# Antibody Fv variants against an archaeal class I SAM-dependent methyltransferase

Target sequence: MQIEFFDKIYDSWKPKQLEKFEQLLPILKPFIRSSHSLLDLGIGRAWFESFLLDRSIRLSRIVGADINQFLVSPRLSWVQYEFSKNFQTQEKFDWVVCFDSLHLLQDKNVLKFLKPKGIALISLPVSLMREIPKFENSEILHEGFIGVQEKDYFQLLQSK

Starting Fv, numbered sequentially along each chain: VH: EVQLVESGGGLVQPGGSLRLSCAASGFTLSDYFIHWVRQAPGKGLEWVASIYQGVGLESYADSVKGRFTISADTSKNTAYLQMNSLRAEDTAVYYCARKSQVFLGGTTHFLAGMEYWGQGTLVTVSS VL: DIQMTQSPSSLSASVGDRVTITCRASQSISNLLAWYQQKPGKAPKLLIYSADKLQSGVPSRFSGSRSGTDFTLTISSLQPEDFATYYCQQDSPFTKTFGQGTKVEIK

Backbone model:
């Protein structure tokens, strides 16, 4: 019963998250290259990765980290999933994304996973914000709000 | 037509208190960052405080932190600056201003700058 | 704390002159910079937003540019109504800092 309840709640969130991804796409697309690698912190059900595939946007490598294992589309079996409370790696990525998950991380210095000049996309629910997140040694390329009913604050950042 | 109108300025003794108002019209105040910016006579512009009412995000310049409080009342579409423990160096014209942003493709994009300003209200701190 | 160093503090120019005003940020601020014009007794007026974008209703003789932490406001052909004080402002989400201003006076 509780597992089924959480699954139904997650399914009801999908349209809202897809709307946010659609709003972000024009901002992200100029920076995306098919040779890029991406780390998704808090990958969940990999809705962002599914969204990219649905728009024929391909990346050379995706690593998804989450504390929970979720059911994901078979189309994403090539993604490397890491289920850990404290994900760590020495690998650096062209992209780091963290949708609605930054406030849940123990180490919020997520830009540590970026290659030089790598791009991070960070979002937080506006309703849960206590402060605007700050990331050292980076430039804010864009910031603003996405979403209609449940707004997120977002930053697009470039590592120095 | 977007307008910001400051009021509540006046003469006050050092150590006194004053509350400024910034009445907004032509837009919903809680959708924007609102700033207070001051200008001492014959001097340049100095940022004082900012608020985003939607989630109560507030920030303050070091020169006023602990003495000034920015707030807003969405039912009156008005922002406020409560100024306590006033000093002679707080003497200035106080402006309220709205952060520039554009809504495009379902996204609110923040732009660097403050597009709309009020006319200012003068605060004089003198014994 | 981000410091904005604006230069010159004043200049004298004739109508038709090309005028250049610069600001330097003490650290990288991306394109998070604005330029304002202020006339005596009036509120500042936004000229340039996001470093190099012309605000609606502002004449095209005004332009902004960025090179690293150096920002420039240019008036390509100074007009009588352009004699005013100009300010740059960094607009990070955390703090806002104005340059000290540049007074443009008639020669």

All structures and binding effects here were computed rather than measured, and could be mistaken.

## CDR-L1, CDR-H2 and CDR-L3

The first variant, L to I at light position 32 in CDR-L1, was predicted to strengthen binding. The leucine had only grazed target I140, whereas the isoleucine packed against it, perhaps because branching nearer the backbone better suited this hydrophobic strand residue. Light S30 also gained contact with target I140, and heavy L57 with target M129. This variant became the running best.

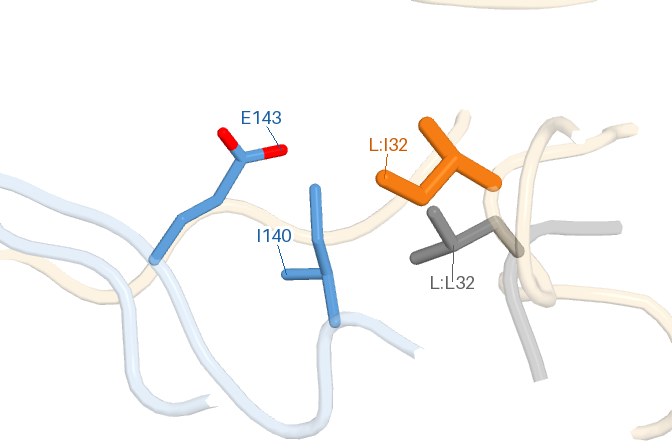
The L to I substitution at light position 32 beside target I140 and E143, with the old side chain gray, the new one orange and target residues blue. Only one of the repeated predictions is pictured each time, with dashes for its possible hydrogen bonds; some don't hold up in repeat predictions, and the text doesn't count them.

Changing Y to G at heavy position 52 in CDR-H2 gave a large predicted loss. The tyrosine had rested against target F145, and glycine, with no side chain, made no lasting contact. Heavy F110 also lost target Y153, although heavy H109 gained a hydrogen bond to target H142. Removing an aromatic partner of F145 probably accounted for much of the cost, and the tyrosine was kept.

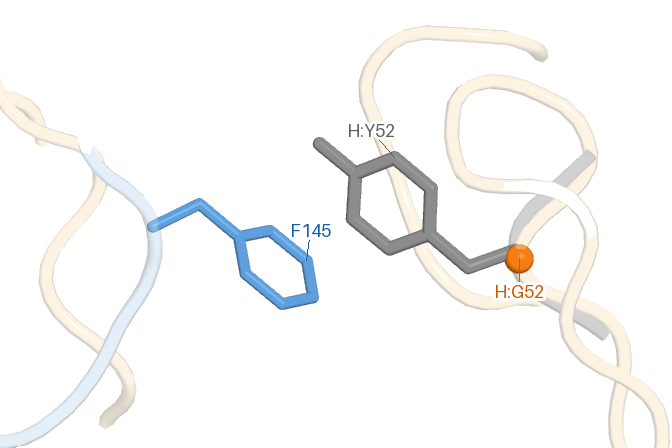
The Y to G substitution at heavy position 52, with target F145.

The variant with F to D at light position 94 in CDR-L3 scored below the running best. The ring had lain against the helical target residues M129 and R130, while the aspartate formed a salt bridge with target K134 instead. Across the interface, heavy V55 lost target F145 and K151 and heavy L57 lost target V126, though other heavy residues picked up contacts with target V126, F145 and Q23. The ion pair apparently did not repay the lost nonpolar packing, and the substitution was dropped.

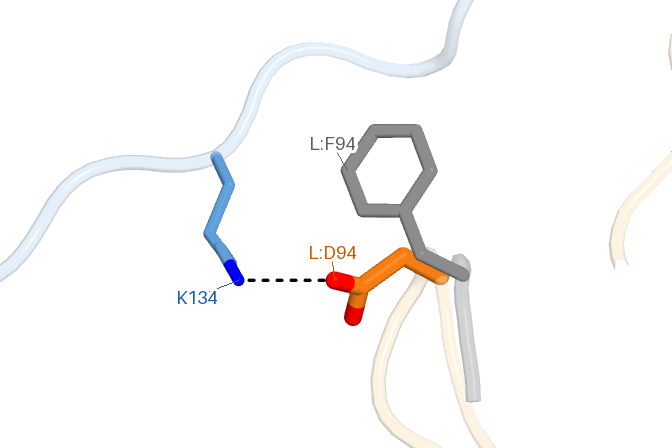
The F to D substitution at light position 94 near target K134, with the old binder laid onto the new pose.

Together, V to M at heavy position 55 and P to K at light position 93 were predicted to diminish binding sharply. The valine in CDR-H2 had touched target V126, F145 and K151, and the proline in CDR-L3 had touched target M129 and Y153. The variant could not be placed reliably on the target, so its contacts offered no explanation. Both substitutions replaced compact residues with long, flexible ones, but neither could be blamed alone, and neither was kept.

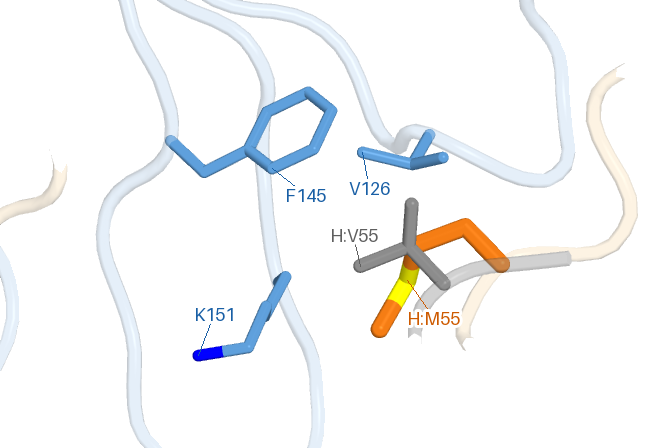
The V to M substitution at heavy position 55, with target V126, F145 and K151.

## CDR-H3 along the target strand

A predicted gain followed L to I at heavy position 104 combined with T to I at heavy position 108, both in CDR-H3. Position 104 went from no stable contact to a marginal one with target Q23. Position 108 kept its main-chain hydrogen bond with target F145 and now also packed against that residue. Isoleucine retains the strand-friendly β-branching of threonine while adding nonpolar surface, which plausibly helped, although the two substitutions were not separated. Both entered the running best.

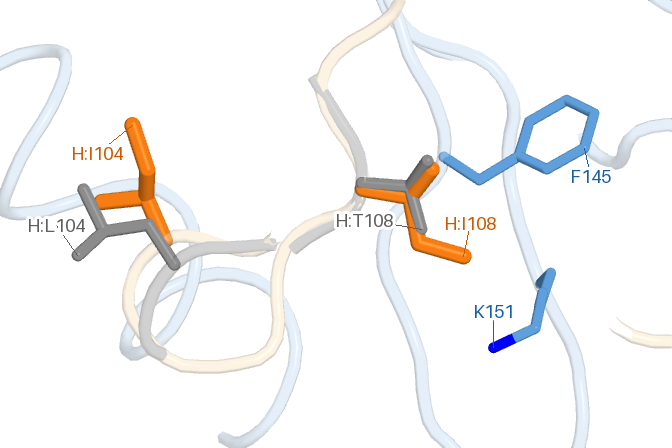
The T to I substitution at heavy position 108 and L to I at heavy position 104, with target F145 and K151.

On that background, H to L at heavy position 109 was expected to help. The histidine had packed only against target I27, whereas the leucine reached target I27, H142 and F154. An aliphatic side chain seemed better suited than a polar ring to this largely hydrophobic patch between a helix and the strands. The leucine was carried forward.

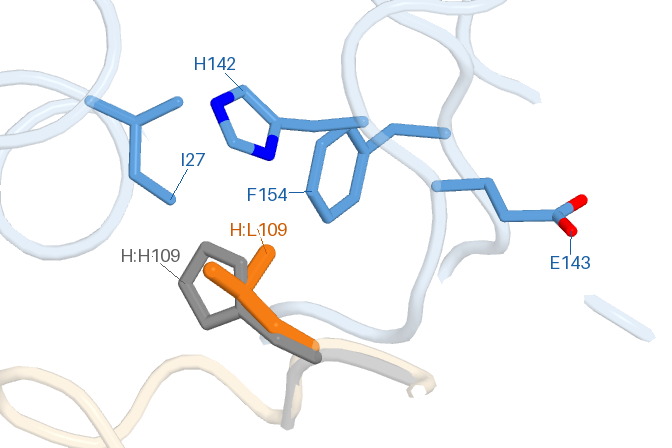
The H to L substitution at heavy position 109, with target I27, H142, E143 and F154.

The reversal, L to H at heavy position 109, paired with S to Y at light position 28 in CDR-L1, was predicted to weaken binding. The histidine touched target I27 and H142 and hydrogen-bonded to the latter, but the contact with target F154 was gone. Light position 28 gave up a backbone hydrogen bond to target K134, which light Q27 now engaged, and the tyrosine instead lay against target E136 and S138, bonding to the S138 backbone. The result agreed with the earlier preference for leucine, though the tyrosine's own effect remained unknown. The running best was unchanged.

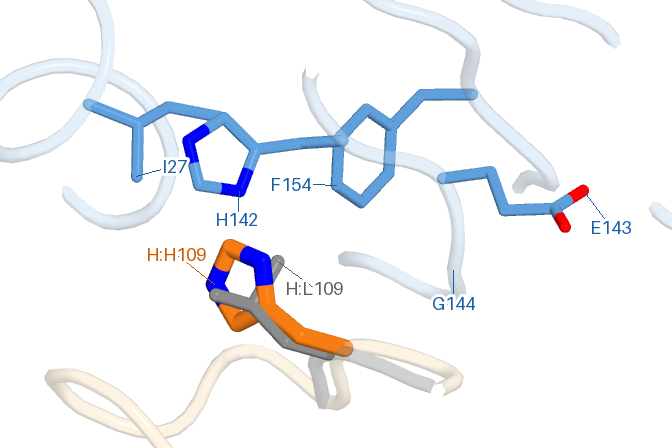
The L to H substitution at heavy position 109, with target I27, H142, E143, G144 and F154.

Combining G to T at heavy position 106 with F to V at heavy position 110 was expected to hurt. The threonine formed hydrogen bonds with target Q23, which the glycine had scarcely reached. The valine preserved the main-chain hydrogen bond with target E143 and the packing on target E143 and F145, but lacked the phenylalanine's contacts with target G144 and Y153. Several contacts elsewhere also shifted. The smaller side chain at 110 may have cost more than the new hydrogen bonds supplied, and the pair was set aside.

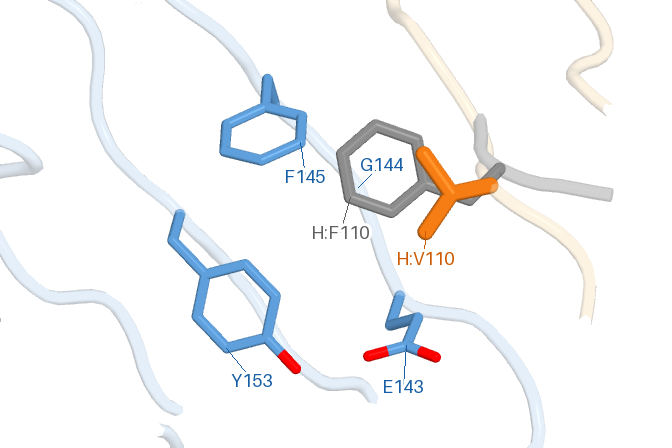
The F to V substitution at heavy position 110, with target E143, G144, F145 and Y153.

## The light-chain edge and CDR-H3

Substituting S to W at light position 30 in CDR-L1 left predicted binding essentially unchanged. The serine had touched target I140 and hydrogen-bonded to its backbone. The tryptophan spread across target K134, E139, I140, Q155 and L157 and hydrogen-bonded to target S138 instead. The contacts did not explain why this broader footprint brought no benefit, and the serine stayed.

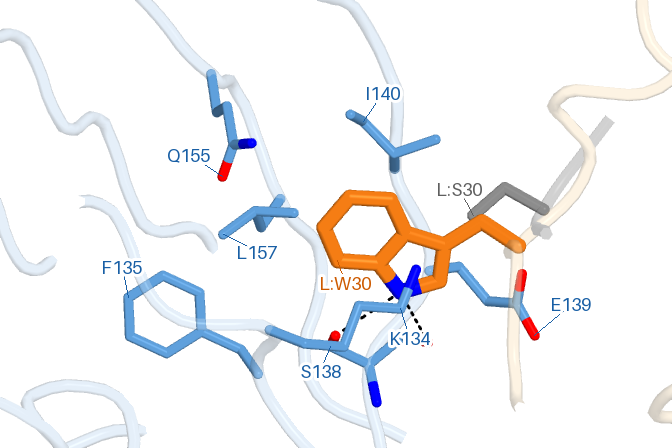
The S to W substitution at light position 30, with target residues including K134, S138, E139, I140, Q155 and L157.

The variant carrying T to A at heavy position 107 and S to Y at light position 92 scored above the running best. The threonine had hydrogen-bonded to the backbone of target Q23 and packed against target Q23, I27, I146 and F154, whereas alanine retained only the Q23 packing. In CDR-L3, tyrosine replaced a serine that had no persistent contact and settled against target K134 and I140. Neighbouring light P93 moved from target M129 and Y153 toward target I140, and light Q27 bonded to target K134. An aromatic ring suits the nonpolar parts of lysine and isoleucine, but the gain could be assigned only to the pair. Both were adopted.

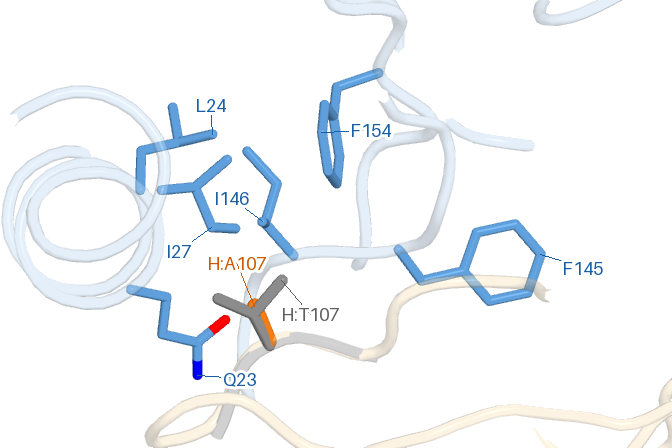
The T to A substitution at heavy position 107, with target residues including Q23, I27, I146 and F154.

There was no appreciable predicted change from L to I at heavy position 109 together with Y to D at light position 92. The isoleucine held target I27 and F154 but not H142, consistent with a patch that accepts either aliphatic isomer. The aspartate lost the tyrosine's contacts with target K134 and I140 and formed no stable replacement, while light P93 returned to target Y153. The tyrosine therefore appeared dispensable, at least in this combination. The running best stood.

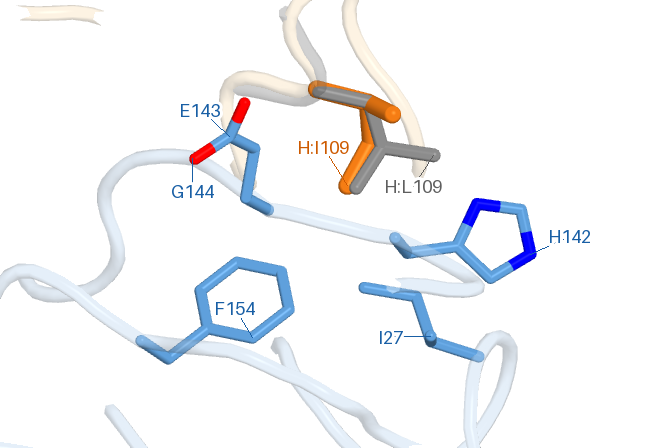
The L to I substitution at heavy position 109, with target I27, H142, E143, G144 and F154.

With V to T at heavy position 102 and S to D at light position 30, the variant scored about level with the running best. Neither residue at 102, in CDR-H3, engaged the target consistently. The aspartate kept the serine's contact with target E139 and its hydrogen bond to the target I140 backbone, while placing a negative charge close to E139. Any repulsion was evidently small or offset, and neither substitution was retained.

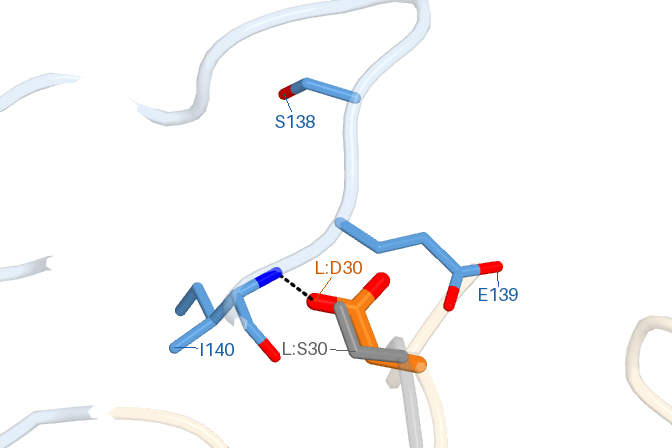
The S to D substitution at light position 30, with target S138, E139 and I140.

## Heavy positions 109 and 110

The combination of L to F at heavy position 109 and F to Y at heavy position 110 was predicted to weaken binding greatly. The original residues had together covered target I27, H142 through F145, Y153 and F154. No trustworthy arrangement of the new complex emerged, so the cause could not be read from contacts. Crowding by the added ring or an awkwardly placed hydroxyl was conceivable, but neither was tested alone. The pair was discarded.

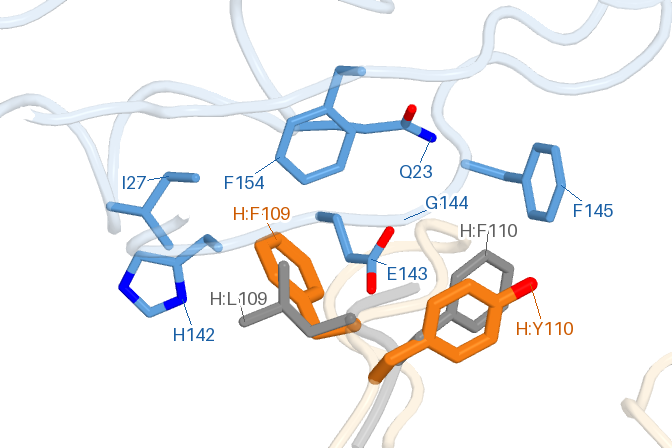
The F to Y substitution at heavy position 110 and L to F at heavy position 109, with target residues including I27, H142, E143, G144, F145 and F154.

A large predicted loss came from F to S at heavy position 110 alone. Serine maintained the main-chain hydrogen bond and packing with target E143 but lost target G144, F145 and Y153. Light S30 and P93 also shed contacts, and light R66 came near the like-charged target K160. Backbone pairing thus seemed insufficient without a ring lying over the glycine and its aromatic neighbours, and the phenylalanine remained.

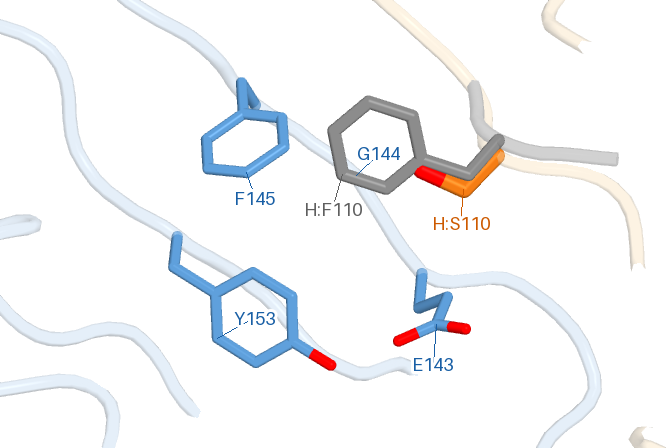
The F to S substitution at heavy position 110, with target E143, G144, F145 and Y153.

## The resulting design and the target's preferences

The best design overall was the variant that introduced heavy A107 and light Y92, and it also carried heavy I104, I108 and L109 and light I32. It scored far above the starting Fv, and its interface was modelled with confidence.

Its sequence: VH: EVQLVESGGGLVQPGGSLRLSCAASGFTLSDYFIHWVRQAPGKGLEWVASIYQGVGLESYADSVKGRFTISADTSKNTAYLQMNSLRAEDTAVYYCARKSQVFIGGAILFLAGMEYWGQGTLVTVSS VL: DIQMTQSPSSLSASVGDRVTITCRASQSISNILAWYQQKPGKAPKLLIYSADKLQSGVPSRFSGSRSGTDFTLTISSLQPEDFATYYCQQDYPFTKTFGQGTKVEIK

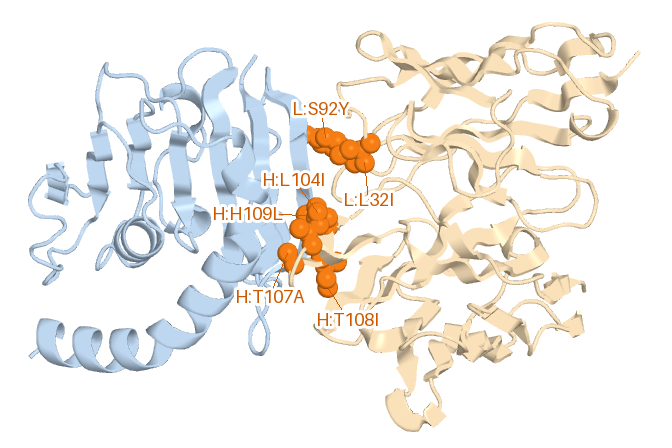
The whole final complex, with the target pale blue, the binder pale orange and the side chains that differ from the start as orange spheres.

The predictions favored a CDR-H3 that paired its backbone with the target strand, through heavy 108 to target F145 and heavy 110 to target E143, and covered the adjacent surface with nonpolar side chains. Phenylalanine was preferred at heavy 110, as every variant replacing it scored lower. Heavy 109 suited a medium aliphatic residue against target I27 and F154. Target F145 was best served by keeping the ring of heavy Y52, with heavy V55 and I108 alongside.

On the light chain, the predictions favored isoleucine at 32 against target I140 and phenylalanine at 94 against target M129 and R130. Light 30 and 92 appeared tolerant, and the framework salt bridge from light R66 to target E139 was present but untested. The changes to avoid were stripping the rings from heavy 52 or 110, trading light F94 for an acidic residue, and the paired enlargements at heavy 109 and 110 or at heavy 55 and light 93. Additional hydrogen bonds, ion pairs or contact area did not by themselves ensure a predicted gain.